Researcher: The surface this nanobody covers is a mostly helical face of a HEPN domain-containing protein, with both nonpolar and charged side chains.

The target sequence is MKESEDAFAHGHLGNSVNRSYYAMFTAARALLALKEKDSSKHSGVIALFNQYIVKVGLLPREFSKFLRDAKRLRENSDYGDFVEITKEDAQVQLEDAKKFVEEAGKTLQKMIENPQ

The starting binder is EVQLLESGGGEVQPGGSLRLSCAASGFTISDYVTSWYRQAPGKQREWVSIIIDDEFTGYAESVKGRFTISRDNAKNTLYLQMSSLRAEDTAVYYCARLGPVGPDSRRDLWRVYWGQGTLVTVKP

Predicted structure:
């Protein structure tokens, strides 16, 4: 019972981290699509996001960090290695993802109105 | 083929409520990022809200706490529940399909599809 609850809790936190990452990744790809940029690799999307969105000032530098940190934490969860994914870590990722999605929405408006 | 049809607009008093609907055809709404925008006469189009899935939503500061974006996937329909409406909310409201959800959406260049718009008028 205790071990099952611990495994469920860690699986639940891992799912939360995955959903947070996919939300940010999807938002980043939406922005990149307006720049006609894409990559078949997650690391390629992150690099293009930094180059074409963050470095040109469409979003603050911290958003590159949000995306990179989320990818790293998701990868730890996906490899089957038990890395300590705490409730606090999952909560930070969730808040980062909410902020990312909201700011990406604002940026999409600017890019749709002034395509370049 | 891809179509977005807004409805639910109309005249309302300040403080009132309306629910806008956006019926999607030609695609499955849950597979895409969808959003609401609005445009008042003589102004630039303004982002209102975005939904990636039921858990990840975003709102413009001017509507936060008053508007709620949601979807009914069985009806293939996007909604915007508006409450505490104010005169500055008067605009034509548009729904939009922005791009596919998830990392496996490389097959298509992202394109924005717009609905025809529905007029919301909040009387002074």
């Amino acid at each position: 019972m205790k071990e099952s609850e611990d495994a469920f809790a860690h699986g639940h936190l891992g799912n939360s981290v995955n959903r947070s990452y996919y939300a940010m990744f999807t938002a980043a790809r939406a922005l990149l699509a307006l720049k006609e940029k894409d990559s078949s690799k997650h690391s390629g999307v992150i690099a293009l996001f930094n180059q074409y969105i963050v470095k040109v000032g469409l979003l603050p530098r911290e958003f590159s960090k949000f995306l990179r940190d989320a990818k790293r934490l998701r990868e730890n969860s996906d490899y089957g290695d038990f890395v300590e994914i705490t409730k606090e870590d999952a909560q930070v990722q969730l808040e980062d993802a909410k902020k990312f999605v909201e700011e990406a929405g604002k940026t999409l408006q600017k890019m749709i109105e002034n395509p370049q | 083929e891809v179509q977005l049809l807004e409805s639910g607009g109309g005249e309302v008093q300040p403080g009132g409520s309306l629910r806008l609907s956006c019926a999607a055809s030609g695609f499955t709404i849950s597979d895409y990022v969808t959003s609401w925008y609005r445009q008042a006469p003589g102004k630039q189009r303004e982002w209102v809200s975005i939904i990636i899935d039921d858990e990840f939503t975003g709102y413009a500061e001017s509507v936060k706490g008053r508007f709620t974006i949601s979807r009914d996937n069985a009806k293939n329909t996007l909604y915007l529940q508006m409450s505490s409406l104010r005169a500055e909310d008067t605009a034509v409201y548009y729904c939009a399909r922005l791009g596919p959800v998830g990392p496996d959406s490389r097959r298509d260049l992202w394109r924005v599809y717009w609905g025809q718009g529905t007029l919301v008028t909040v009387k002074p």

How should I read the comparisons?

Modeller: Every structure and binding effect here is computed, and only experiments could confirm them. Each candidate is built on the incumbent, the best design so far, and compared with it. Replacements are always in the binder, and numbering is sequential along each chain, not by an antibody scheme.

Researcher: Is Leu98 to Ile with Asp104 to Gly, both in CDR3, likely to gain or lose affinity?

Modeller: Likely to gain, so both replacements enter the incumbent. Leu98 only grazes target Leu108, whereas isoleucine, branching nearer the backbone, rests against it. Position 104 brushes target Arg29 either way, and binder Trp110 gains contact with target Glu36. Closer nonpolar packing may help, but neither replacement is isolated.

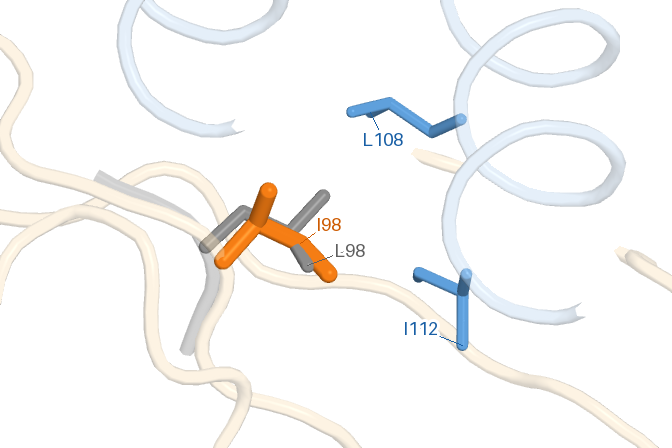
Leu98 to Ile beside target Leu108 and Ile112, with the old side chain gray, the new one orange and target residues blue. Here and below, any dashes link polar atoms that lie close in one sampled model; a bond that most other predictions lack is treated as absent in the text.

Researcher: What affinity change is expected from Ile50 to Phe in CDR2 with Ser105 to Lys in CDR3?

Modeller: A large decrease. In the incumbent, Ile50 lies against target Gly105, and Ser105 skims target Arg29 and Asp38. The candidate cannot be placed reliably, so its contacts are unknown. A rigid ring may fit poorly against that helix, though the lysine could also contribute.

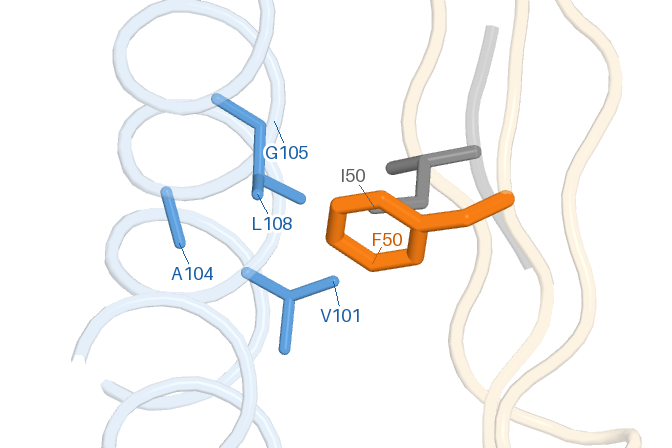
Ile50 to Phe near target Val101, Ala104, Gly105 and Leu108.

Researcher: Does Ile50 to Asn with Asp54 to Glu, both in CDR2, make a better binder?

Modeller: No, a far worse one is predicted, with no dependable bound arrangement. Asp54 has only marginal contact with target Lys2, and glutamate keeps its charge. I therefore suspect the polar asparagine, replacing a nonpolar contact with target Gly105, but the pairing prevents certainty.

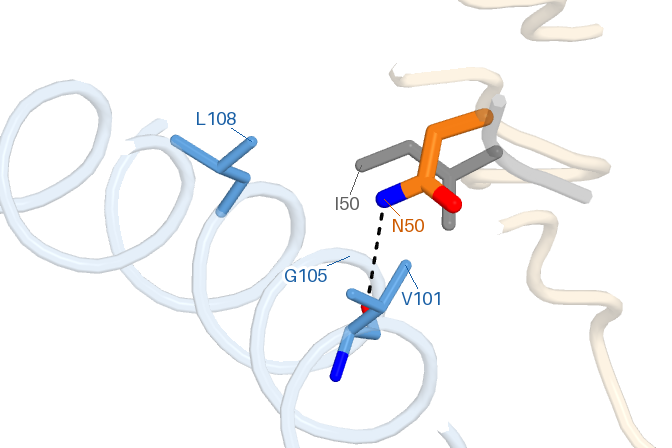
Ile50 to Asn near target Val101, Gly105 and Leu108.

Researcher: Would Gly102 to Trp in CDR3 be a step backward?

Modeller: Yes, predicted binding worsens. Both residues make a backbone hydrogen bond to target Arg29, so the contacts leave the loss unexplained.

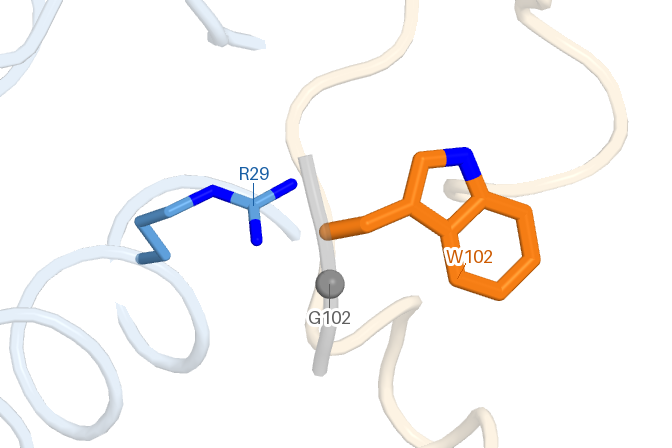
Gly102 to Trp beside target Arg29, with the old binder laid onto the new pose.

Researcher: Assess Thr57 to Ser in CDR2 together with Ile98 to Leu.

Modeller: That candidate is likely to lose affinity. Serine trades threonine's faint contacts with target Lys2 and Val101 for a backbone hydrogen bond to that lysine. Meanwhile, leucine loosens against target Leu108, and binder Trp110 loses target Glu36. The lost packing may outweigh the new bond.

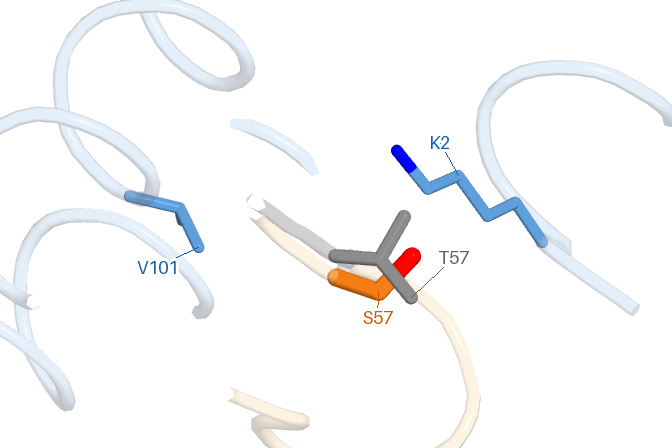
Thr57 to Ser beside target Lys2 and Val101.

Researcher: What is the expected affinity change for Phe56 to Ser in CDR2?

Modeller: A large decrease. The ring nestles among target Ser4, Arg19, Ala23, Leu94, Ala97, Lys98 and Val101, while the serine candidate has no trustworthy placement. A small hydroxyl side chain presumably cannot replace so much nonpolar surface.

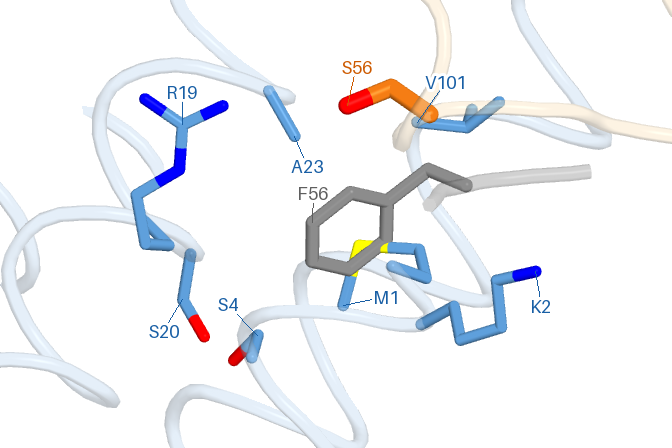
Phe56 to Ser among target Ser4, Arg19, Ala23 and Val101.

Researcher: Does Ile52 to Glu with Gly58 to Lys, both in CDR2, improve the binder?

Modeller: No, it is predicted to be much worse, and how it would sit is unresolved. Ile52 contacts target Thr26, Ala27 and Val101, while Gly58 lightly meets target Val101 and Glu102. Burying a charge in that largely nonpolar patch could be costly, as could a long side chain where glycine has none.

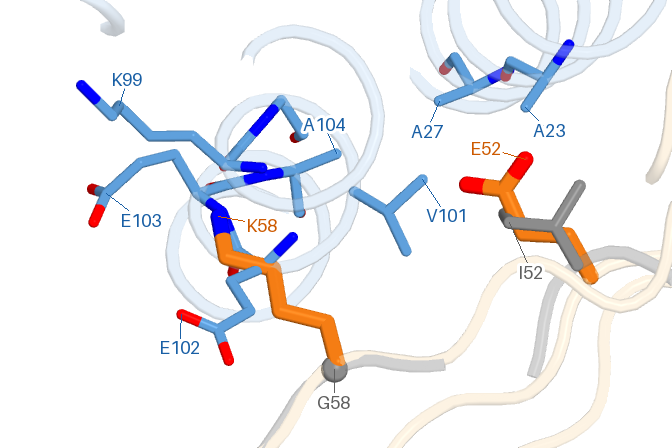
Ile52 to Glu and Gly58 to Lys near target Ala27, Val101 and Glu102, with the candidate laid onto the earlier pose.

Researcher: Would Ile50 to Val alone set the binder back?

Modeller: Yes, modelled binding worsens sharply, leaving no reliable complex. Valine keeps the branching and nonpolar character but is a carbon shorter, which suggests that isoleucine's reach toward target Gly105 matters.

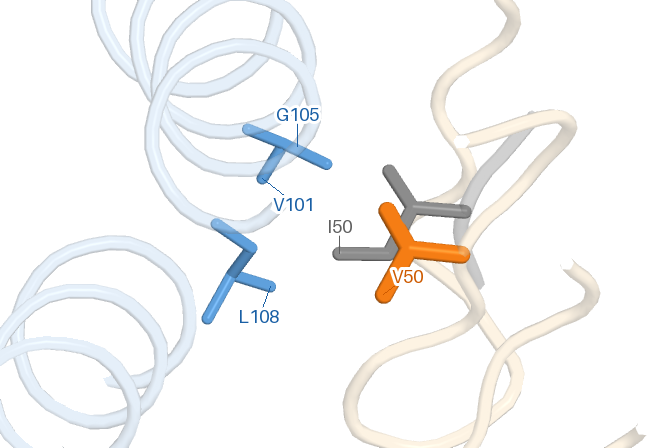
Ile50 to Val near target Val101, Gly105 and Leu108.

Researcher: Is Asp53 to Arg in CDR2 with Ser105 to Arg likely to gain or lose affinity?

Modeller: Likely to lose. Asp53 grazes target Tyr22, and Ser105 grazes target Arg29 and Asp38, but neither new arginine finds a lasting partner. Binder Glu55 does gain contact with target Arg19. Added positive charge near the target's arginines may be unfavorable.

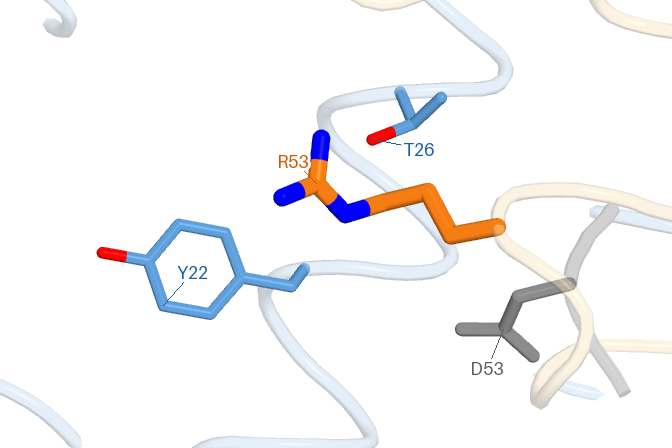
Asp53 to Arg beside target Tyr22 and Thr26.

Researcher: What change in affinity is expected for Gly58 to Leu with Gly104 to Ser?

Modeller: A large drop. Gly58 sits at the edge of target Val101 and Glu102, and Gly104 near target Arg29; the candidate's placement is too uncertain to assign contacts. As with lysine, bulk at 58 might crowd the helix, though neither case isolates it.

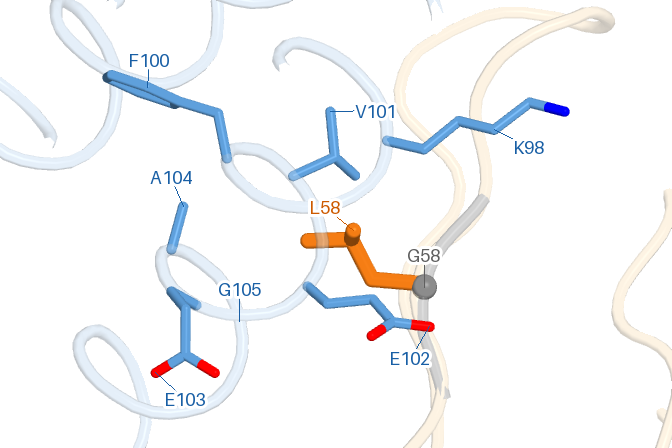
Gly58 to Leu near target Val101 and Glu102, with the candidate laid onto the earlier pose.

Researcher: Does Ile98 to Leu with Gly104 to Asn make a better binder?

Modeller: No, the prediction is a worse one. Here leucine keeps the packing against target Leu108, and asparagine brushes target Arg29 just as glycine does. These contacts do not account for the decline.

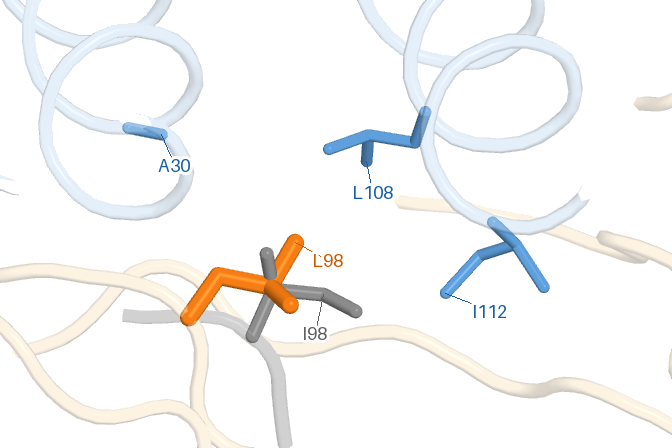
Ile98 to Leu near target Ala30, Leu108 and Ile112.

Researcher: Would Trp110 to Gly in CDR3 be a step backward?

Modeller: No, a large predicted step forward, making this the incumbent. Tryptophan leans on target Glu36, whereas glycine forms a backbone-to-backbone hydrogen bond with target Ala33. Binder Leu109 now settles against target Ala33 and Glu36, and binder Tyr59 gains a backbone hydrogen bond to target Glu102, although binder Phe56 loses target Val101. Removing the bulky ring plausibly lets the loop lie closer.

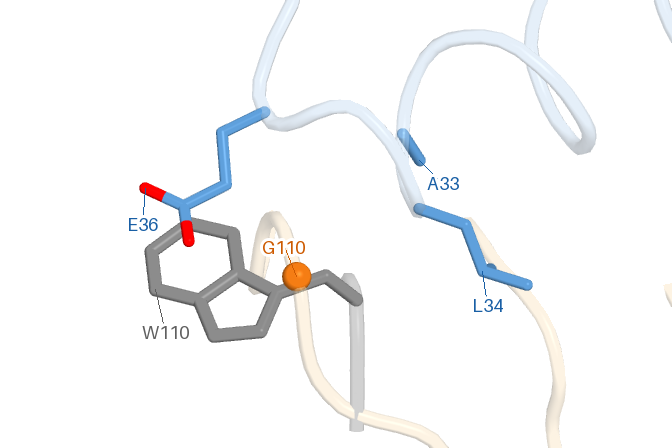
Trp110 to Gly beside target Ala33, Leu34 and Glu36.

Researcher: Assess Val33 to Leu in CDR1 combined with Ile98 to Leu.

Modeller: It is likely to lose affinity. Position 33 shifts its contact from target Ala30 to Thr26. Position 98 exchanges firm packing against target Leu108 for glancing contact with Leu108 and Ile112, and binder Val112 loses target Leu34. Both replacements remain nonpolar, so shape is the probable issue.

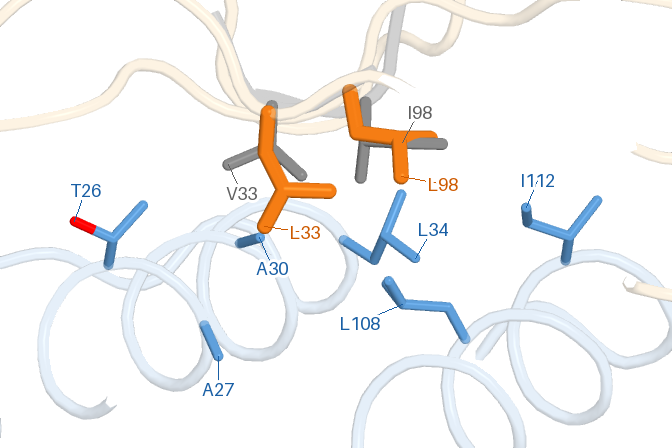
Val33 to Leu and Ile98 to Leu near target Thr26, Ala30, Leu34 and Leu108.

Researcher: What is the expected affinity change for Ile50 to Met?

Modeller: A decrease. Methionine keeps target Gly105 and also reaches target Val101 and Ala104, while binder Gln44 and Asp53 pick up target Glu113 and Tyr22, respectively. Added contacts do not explain a loss; perhaps the flexible chain fits less precisely than isoleucine.

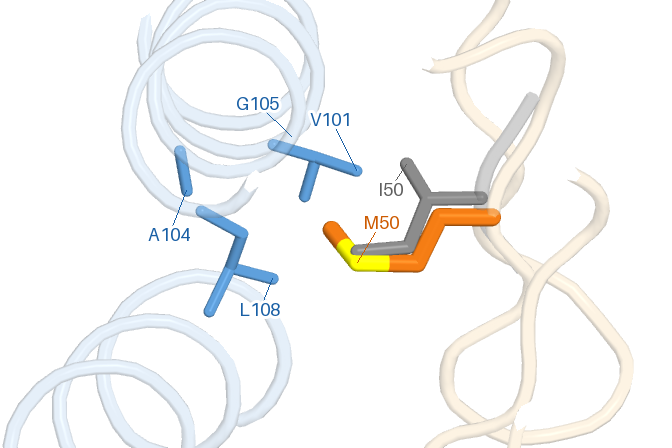
Ile50 to Met near target Val101, Ala104 and Gly105.

Researcher: Does Asp53 to Thr with Tyr59 to Asn, both in CDR2, make a better binder?

Modeller: Yes, it is predicted to, and both join the incumbent. Asp53 has no consistent partner, whereas threonine rests against target Tyr22, whose ring may prefer an uncharged neighbor with a methyl group. Position 59 goes from a backbone hydrogen bond with target Glu102 to faint contact, and binder Val112 loses target Leu34. The credit belongs to the pair.

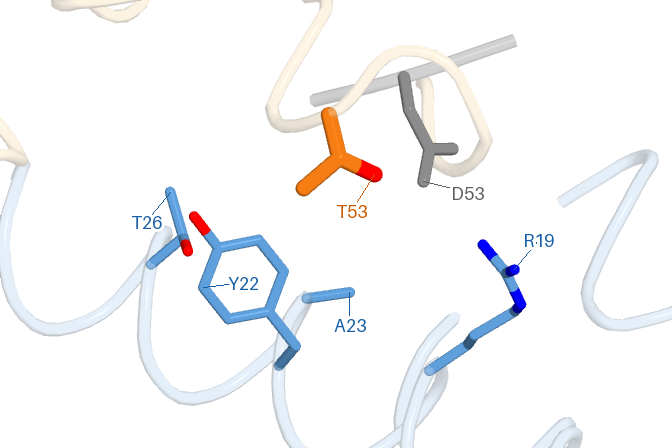
Asp53 to Thr near target Arg19, Tyr22 and Thr26.

Researcher: Would Gly102 to Tyr be a step backward?

Modeller: No, predicted binding more or less stands still, and the incumbent stays. Glycine skims target Arg29; tyrosine skims both that residue and target Asp38. Binder Pro103 and Val112 gain contact with target Ser40 and Leu34, respectively, without evident benefit.

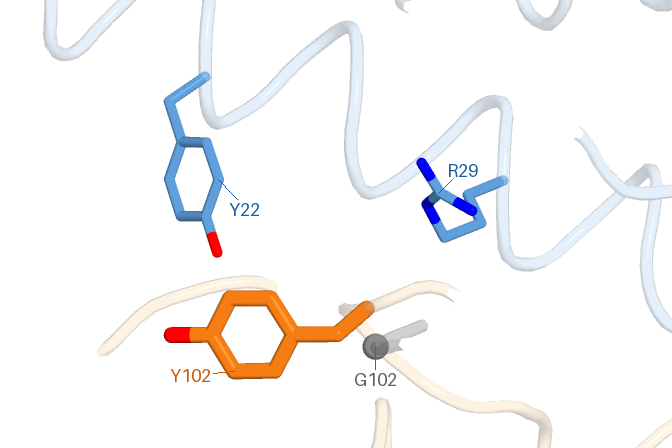
Gly102 to Tyr beside target Tyr22 and Arg29.

Researcher: Which design ranks highest overall?

Modeller: The one carrying Asp53 to Thr, Tyr59 to Asn, Leu98 to Ile, Asp104 to Gly and Trp110 to Gly. It is predicted to bind far better than the start, with a confidently modelled interface.

Its sequence is EVQLLESGGGEVQPGGSLRLSCAASGFTISDYVTSWYRQAPGKQREWVSIIITDEFTGNAESVKGRFTISRDNAKNTLYLQMSSLRAEDTAVYYCARIGPVGPGSRRDLGRVYWGQGTLVTVKP

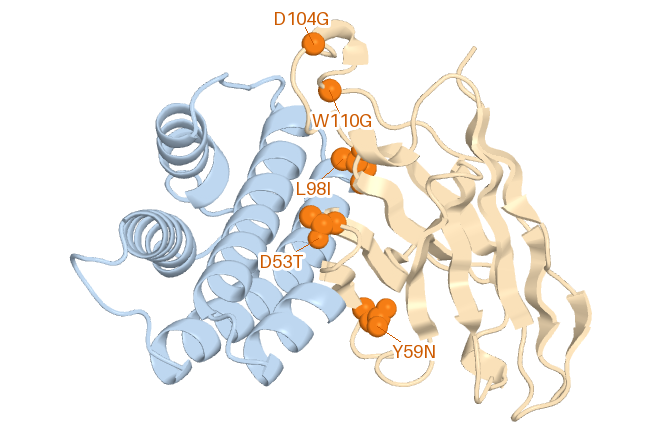
The whole final complex, with the target pale blue, the binder pale orange and side chains that differ from the start as orange spheres.

Researcher: What does this target want from a binder?

Modeller: The predictions favor closely fitted nonpolar side chains against its helices. On the binder, that means aromatic Phe56 by target Ala23, Leu94 and Ala97, Ile52 by target Ala27 and Val101, Ile50 over target Gly105, Val33 on target Ala30, and Ile98 against target Leu34 and Leu108. They also favor Gly110, whose backbone bonds to target Ala33, and Thr53 by target Tyr22, at least alongside Asn59.

Unvaried binder residues complete the modelled interface: Trp47 and Tyr37 meet target Gln109, Trp114 meets target Ile112, Val101 makes a backbone hydrogen bond to target Arg29, and Glu55 and Lys64 form salt bridges with target Arg19 and Glu102, respectively.

The predictions argue most clearly against serine at binder position 56, even conservative replacements at 50, and tryptophan at 102 or 110. Paired replacements also cast doubt on charge at 52, bulk at 58, leucine at 33 or 98, and positive charge at 53 or 105.